# Helical minibinder variants against a YcnI-like domain

This site on a YcnI-like domain-containing protein from Betaproteobacteria poses a problem of mixed chemistry. Small hydrophobic side chains lie among charged residues and exposed backbone, so a binder has to cover the nonpolar surface without leaving buried polar groups unpaired. All structures here were generated by a model, and the effects on binding were predicted from them rather than measured.

Target sequence: MNRFAMQLVAACAMSMGATAAFSHVTLQDQAAAAGAGYRGVLRVGHGCAGAPTTSITVTIPAGFNGAQPLVKAGWTVSTKVGKLDQPYEMHGTKYTEGVQEITWTAKGAENALPDAFADEFMFRGTTPKKPGTLWFKVVQGCDKGTNAWVEIPAAGQDAHSLKSPAARLDVLDVQAAGAHAH

Starting minibinder, 91 residues: SILEEKKEILRSIARVFIKLSGELAELGRKAGELSEEEAERRFRRSVKRLFRAFLKSYKEIPARLHLSRKQLEELFYEVMVEAFREYLAEQ

This is the structural model for those sequences.
């Protein structure tokens, strides 16, 4: 390993020493290229006031197309399909309906996610061609209580002031940013 | 920490830029054939160009992070190194 890589490894290790509290349901990757395949990984780090998580429901924002849940052992998965505000075409087929909501539900209490443990709930789909911010609203159901991660900042509002923000994805036009330049 | 949360967003952006940058992909293929000084010079030059493009094209993201331009540039470089190393490990 050359000196360049060794110096920067040491700096990164020092920055990783801070303890972070991950109380919100968030996406593992919070940025994606426009018009590209994206795998959404919803990270759940806590239950509801100490109670275990028994369900996760995500609302798919308009423009995120072809949403498909990944299966999860010990959980059932279901979808809500409805009419799309933004019909799309994929592989020569036009779709006017699509998945609008995905729910994972624990198969009995033994499969519920304990408050002390973390887990991930995954889906895939295609990001919109227009860059912008997508907000994935998540309702986390517990055997006691519910956390609704559904707040979206108003114009000019700092998202860090929100108690229960939705999960954010920034969709980037990487060609406009010059990422393909030679 | 608040800084670690800001880095997490920038890490996601850096992964997108690394994956799609032809210049950095070529540097990764040729790094073993270059001196340390030349490899570092090319990497820094590419990252500086991407940082300028990032600021020009995505003004709302830097603004919501509440960092000075200098702090943001330093953090951006740091996450670009991390993303590039991850990229090389996958090749």
């Amino acid at each position: 390993m050359n000196r360049f890589a060794m110096q920067l490894v040491a700096a990164c290790a020092m920055s990783m020493g801070a303890t972070a509290a991950f109380s919100h349901v968030t996406l593992q990757d919070q940025a994606a290229a426009a018009g590209a395949g994206y795998r959404g990984v919803l990270r759940v780090g806590h239950g509801c006031a100490g109670a275990p998580t028994t369900s996760i429901t995500v609302t798919i924002p308009a423009g995120f197309n072809g949403a498909q849940p990944l299966v999860k052992a010990g959980w059932t998965v279901s979808t809500k399909v409805g009419k799309l505000d933004q019909p799309y075409e994929m592989h020569g087929t036009k779709y006017t309906e699509g998945v609008q909501e995905i729910t994972w539900t624990a198969k009995g209490a033994e499969n519920a996610l304990p408050d002390a443990f973390a887990d991930e709930f995954m889906f895939r789909g295609t990001t919109p061609k227009k860059p912008g911010t997508l907000w994935f609203k998540v309702v986390q159901g517990c055997d006691k209580g519910t956390n609704a991660w559904v707040e979206i900042p108003a114009a000019g509002q700092d998202a860090h002031s929100l108690k229960s923000p939705a999960a954010r994805l920034d969709v980037l036009d990487v060609q406009a940013a010059g990422a393909h330049a030679h | 920490s608040i800084l670690e949360e800001k880095k997490e967003i920038l890490r996601s952006i850096a992964r997108v830029f690394i994956k799609l940058s032809g210049e950095l992909a070529e540097l990764g293929r040729k790094a073993g054939e270059l001196s340390e000084e030349e490899a570092e010079r090319r990497f820094r030059r590419s990252v500086k160009r991407l940082f300028r493009a990032f600021l020009k094209s995505y003004k709302e993201i830097p603004a919501r992070l509440h960092l000075s331009r200098k702090q943001l540039e330093e953090l951006f470089y740091e996450v670009m190194v991390e993303a590039f190393r991850e990229y090389l490990a996958e090749q």

In the starting model, Ile13, Val16 and Phe17 of binder helix 1 covered a patch that included target Ala31, Leu172 and Val174, while helix 3 rested against target Phe4. Each round mutated the working design, meaning the best so far, and was compared with it.

## Helix 2 and the first half of helix 1

In round 1, Glu23Ala gave a far better predicted binder and became the working design. The glutamate, in helix 2, had no steady partner, and the alanine only grazed target Ala181. The binder shifted, however: its Ile2 met target His160 and its Lys6 formed a salt bridge with target Asp158, while its Arg15 lost one with target Asp29. The benefit may have come from this repositioning.

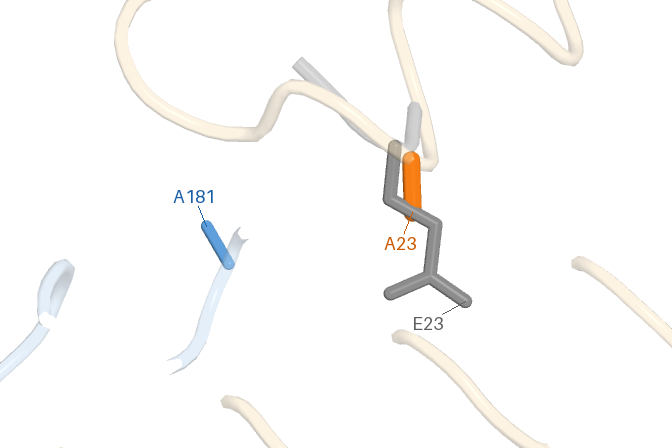
Glu23Ala beside target Ala181, with the old side chain in gray, the new one in orange and the target in blue. The close-ups each come from a single predicted structure, whose polar contacts are dashed; only those that persist from model to model count as bonds in the text.

Round 2 tried Glu8Ile, which was predicted to destabilize the complex. The glutamate had formed a salt bridge with target Arg43. Isoleucine instead lay against target Phe22 and Gln30, and the binder moved, losing contacts with target His160 and Asp158. The new packing apparently did not repay the lost charge pairs.

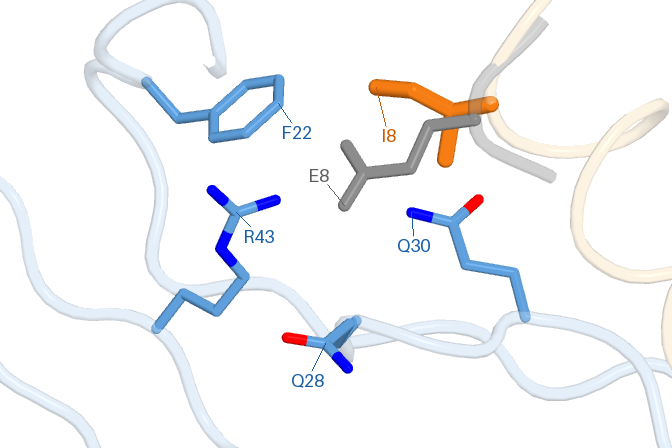
Glu8Ile among target Phe22, Gln28, Gln30 and Arg43.

With Glu8Phe, round 3 produced a far poorer predicted binder. It could not be placed reliably on the target, so its contacts are unknown. Like isoleucine, phenylalanine cannot form a salt bridge with target Arg43, and its bulk may have added to the cost.

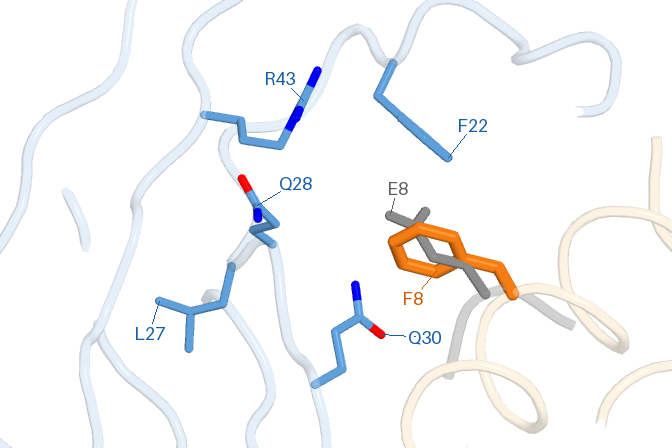
Glu8Phe with target Phe22, Gln30 and Arg43.

Round 4 combined Ile2Met/Lys6Arg/Ser12His, and the variant was expected to be a much weaker binder. The original residues had engaged target His160, Asp158 and the backbone of Gln30, respectively. No dependable bound arrangement emerged for their replacements, and the loss cannot be assigned to one mutation.

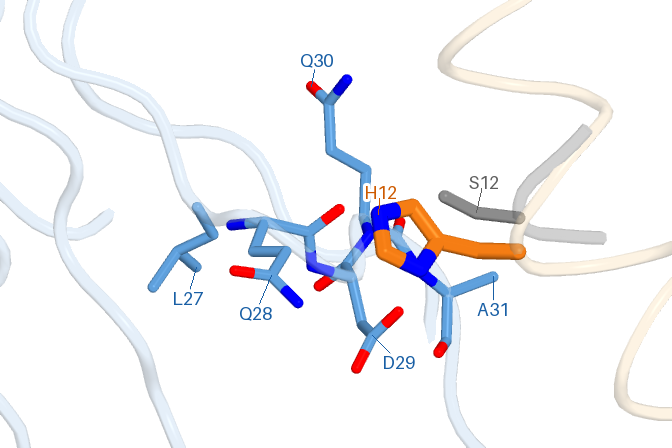
Ser12His, overlaid on the earlier pose, beside target residues Leu27 to Ala31.

## Helices 4 and 5

Ala89Thr, in round 5, was predicted to destabilize the complex greatly. The alanine had no steady target contact, and threonine merely brushed target Ala11. Elsewhere, binder Lys6 lost its salt bridge with target Asp158 while binder Arg64 gained one with target Asp170. These contacts do not readily explain so large an effect.

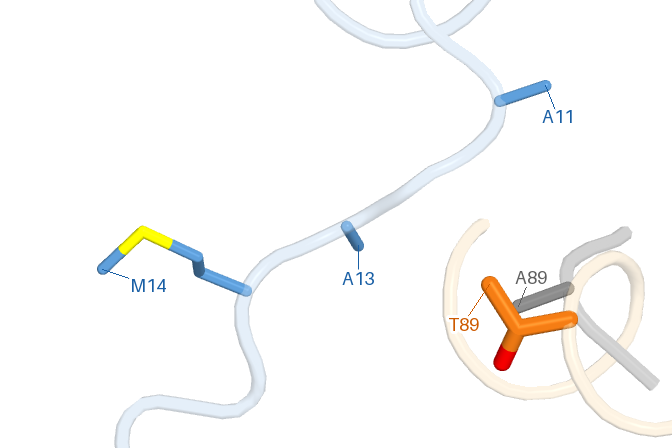
Ala89Thr near target Ala11, Ala13 and Met14.

Round 6 introduced Ile61Leu/Phe84Asp/Leu88Val and yielded a far poorer predicted binder. Binder Ile61 had rested on target Asp170, and binder Leu88 had lightly touched target Leu8. The pose changed, and none of the new residues kept a steady contact. Aspartate may also have disturbed hydrophobic packing around binder position 84, but that mutation was not tested alone.

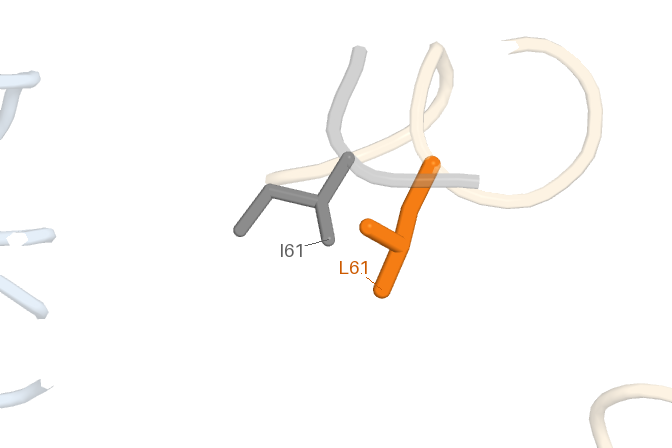
Ile61Leu, with no target residue close enough to be drawn.

## The far end of helix 1

In round 7, Leu20Ala was expected to make a much stronger binder, and it was carried forward. Alanine kept the contact that leucine had made with target Val174. Binder Phe17 now reached that valine too, and binder Val16 and Leu50 gained target Ala33 and Ala177, respectively. The smaller side chain plausibly let its neighbours settle onto the hydrophobic patch.

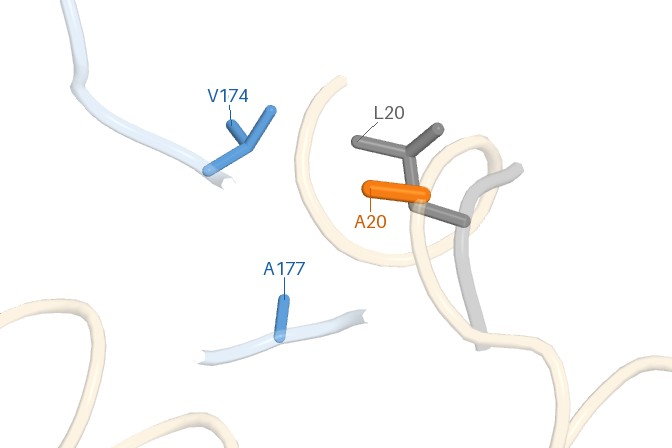
Leu20Ala beside target Val174 and Ala177.

## The loops flanking helix 4 and the middle of helix 1

Round 8, Tyr58Leu/Arg64Asp/His66Gly, gave a poorer predicted binder. Binder His66 had hydrogen-bonded to the backbone of target Gly156 and lain against target Gln157 and Asp158. Binder Arg64 had only skimmed target Arg168, and binder Tyr58 had no steady partner. None of the replacements held a contact, making the histidine's interactions the most visible loss.

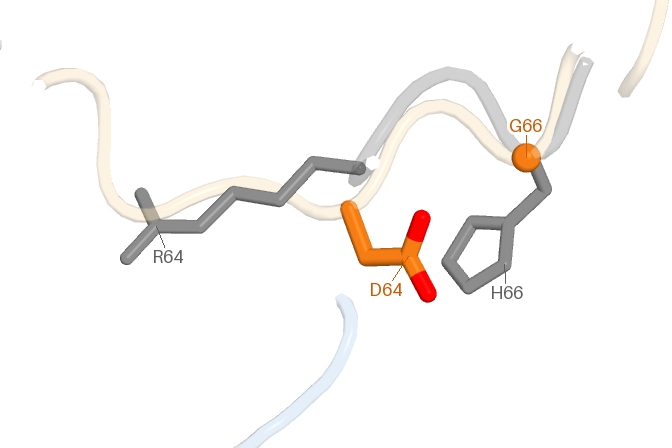
His66Gly and Arg64Asp, with no target residue near enough to show.

Ser12His was tested alone in round 9 and was predicted to destabilize the complex. Histidine preserved serine's hydrogen bond to the backbone of target Gln30 but lost the contact with target Ala31. The binder shifted, and its Lys6 parted from target Asp158 and His160. A ring is probably too large where the helix passes this close to the target.

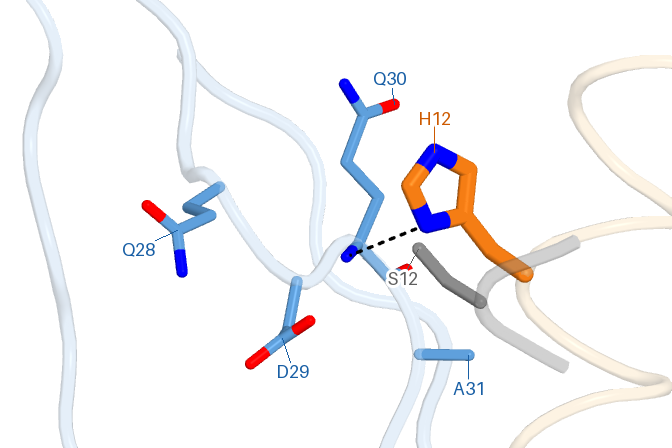
Ser12His with target Gln28, Asp29, Gln30 and Ala31.

Round 10 isolated His66Gly, which was expected to make a weaker binder. The hydrogen bond and packing along target Gly156 to Asp158 gave way to a faint contact with the aspartate. Glycine offers no side chain to cover that loop, which may also account for the result of round 8.

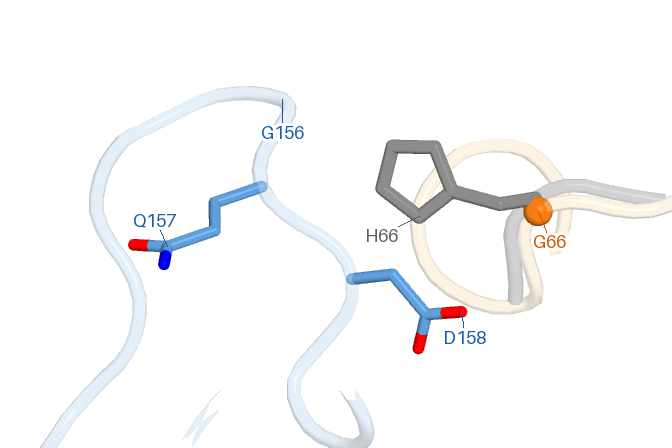
His66Gly opposite target Gly156, Gln157 and Asp158.

Tyr58Leu, in round 11, left predicted binding about the same and was not kept. Unlike the tyrosine, leucine nestled against target Gly132, Asp170 and Leu172. The binder also moved, giving up helix 1 contacts with target Asp158 and His160, so gains and losses may have cancelled.

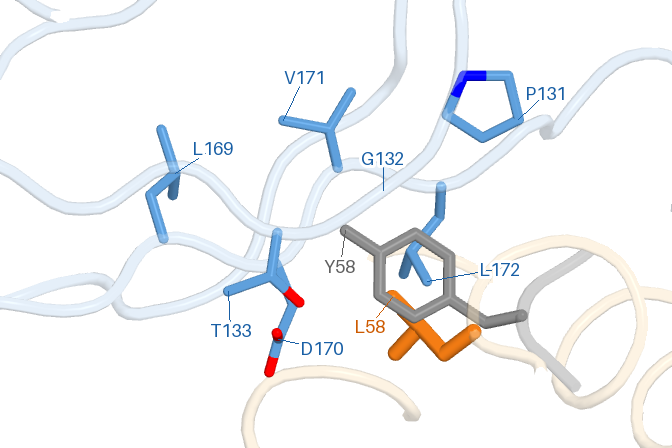
Tyr58Leu among target residues including Gly132, Asp170 and Leu172.

In round 12, His66Lys made a far poorer predicted binder. Lysine might seem a natural partner for target Asp158, but it hardly reached that residue and formed no salt bridge. The histidine's hydrogen bond and packing disappeared, and in the altered pose binder Lys6 lost its own bridge to the same aspartate. This target loop seems to favor a flat ring over a flexible, charged chain.

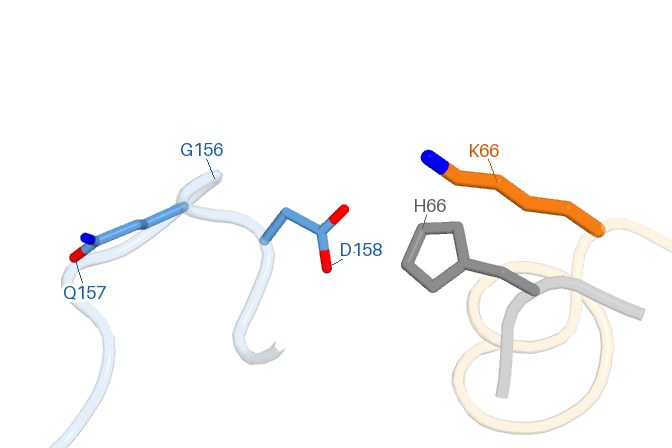
His66Lys opposite target Gly156, Gln157 and Asp158.

Round 13 combined Tyr58Asn/Arg64Asp/His66Phe, which was predicted to stabilize the complex and became the working design. Binder Asn58 lay against target Leu172 and Asp173 and hydrogen-bonded to the latter's backbone, a role that binder Ser57 gave up. Binder Phe66 covered target Gly156 to Asp158 without histidine's hydrogen bond, consistent with the ring being what matters there. Binder Asp64 only grazed target Arg168, as the arginine had, though its charge is more compatible. Binder Phe54 and Ile61 also gained contact with target Leu172. None of the three mutations was tested alone, so the credit belongs to the set.

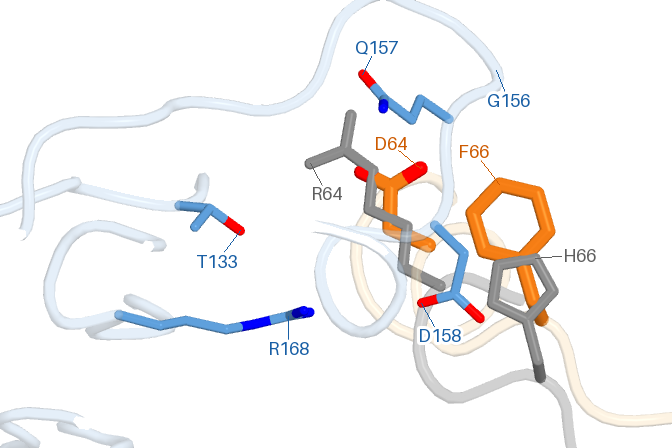
His66Phe and Arg64Asp with target Thr133, Gly156 to Asp158, and Arg168.

Leu65His followed in round 14 and was expected to give a weaker binder. The leucine had made only glancing contact with target Asp158 and Arg168, and histidine made no steady contact at all. Neighbouring binder Phe66 lost target Gly156 and Gln157, suggesting that the leucine helped to position the ring.

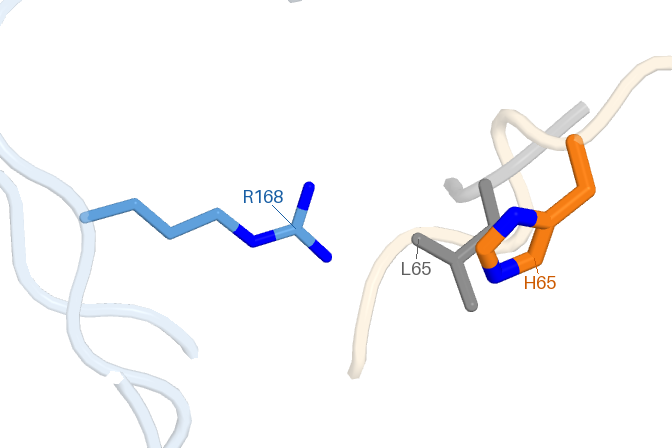
Leu65His near target Arg168.

## Charged positions around the interface

Round 15 tried Glu8Asp, which left predicted binding essentially unchanged and was not adopted. By this stage the glutamate rested on target Phe22 rather than pairing with target Arg43, and the shorter aspartate just reached target Gln30. Together with rounds 2 and 3, this suggests that an acidic side chain suits the position even without a fixed salt bridge.

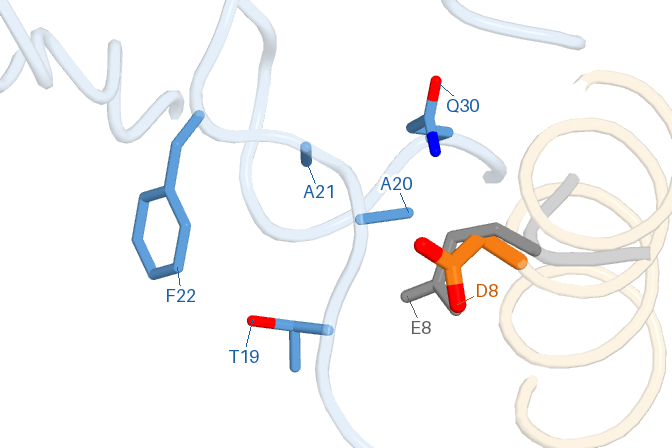
Glu8Asp with target Thr19 to Phe22, and Gln30.

Lys6Arg/Asn58Glu/Leu88Ile, in round 16, was predicted to destabilize the complex severely. Arginine did not keep lysine's salt bridge with target Asp158, and isoleucine lost leucine's contact with target Leu8. Glutamate gave up asparagine's backbone hydrogen bond and brought a negative charge close to target Asp170. Each change could have been costly, but their shares cannot be separated.

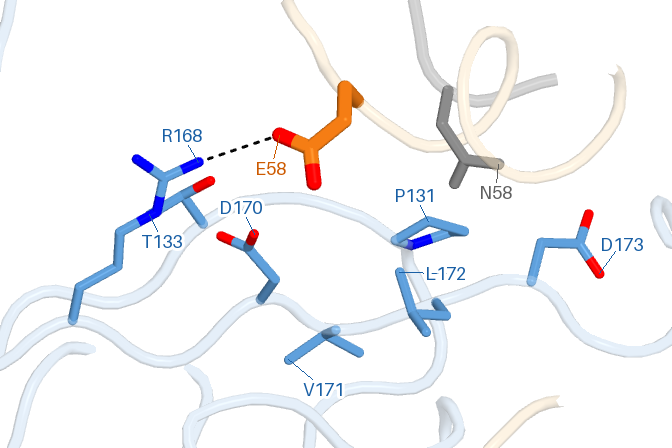
Asn58Glu among target residues including Asp170, Leu172 and Asp173.

In round 17, Glu36Trp gave neither a better nor a poorer predicted binder, and the working design stood. The glutamate had lain against target Phe4, whereas tryptophan only brushed it. Placing one aromatic residue near another did not produce closer packing here.

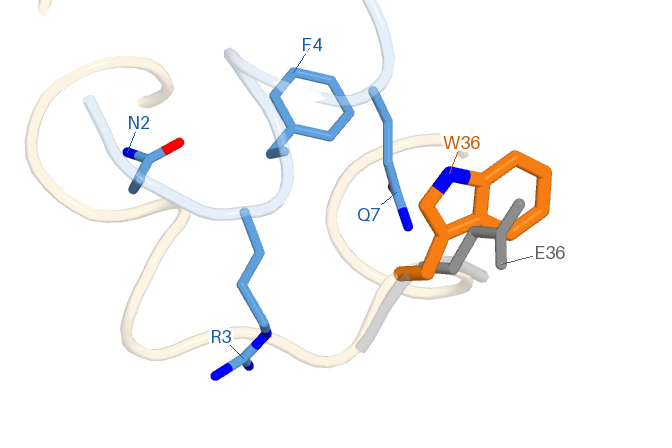
Glu36Trp beside target Asn2, Arg3, Phe4 and Gln7.

## The whole interface

The best design overall carried Leu20Ala/Glu23Ala/Tyr58Asn/Arg64Asp/His66Phe. It was a far better predicted binder than the start, and its interface was modelled with confidence.

Its sequence: SILEEKKEILRSIARVFIKASGALAELGRKAGELSEEEAERRFRRSVKRLFRAFLKSNKEIPADLFLSRKQLEELFYEVMVEAFREYLAEQ

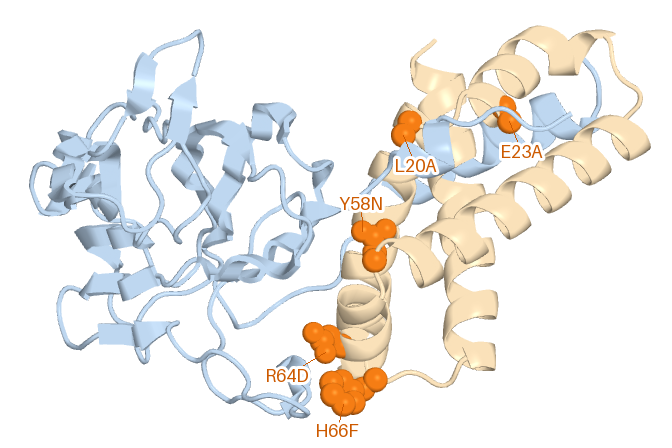
The whole complex, with the target in pale blue, the binder in pale orange and side chains that differ from the start as orange spheres.

The predictions favor a hydrophobic face on helix 1, with binder Ile13, Val16 and Phe17 covering the patch around target Ala31, Leu172 and Val174. Binder Phe43 on target Phe4, Ile61 on target Leu172, and Phe84 and Leu88 on target Leu8 extend the interface, although none of these positions was varied alone. Small side chains are favored at several binder positions: serine at 12, against the target backbone, and alanine at 20, 23 and 89.

Around that face, the predictions favor an acidic residue at binder position 8, leucine at 65 and a ring at 66 to cover target Gly156 to Asp158. Binder Lys6 pairs with target Asp158 in the best model, a link that many poorer variants lost. Binder Asn58, bonded to the backbone of target Asp173, and binder Asp64 are supported only in combination with Phe66.

On the binder, the predictions argue against large hydrophobic residues at 8, histidine at 12 or 65, glycine or lysine at 66 and threonine at 89. Less certainly, they also disfavor a negative charge at 58, where it would face target Asp170.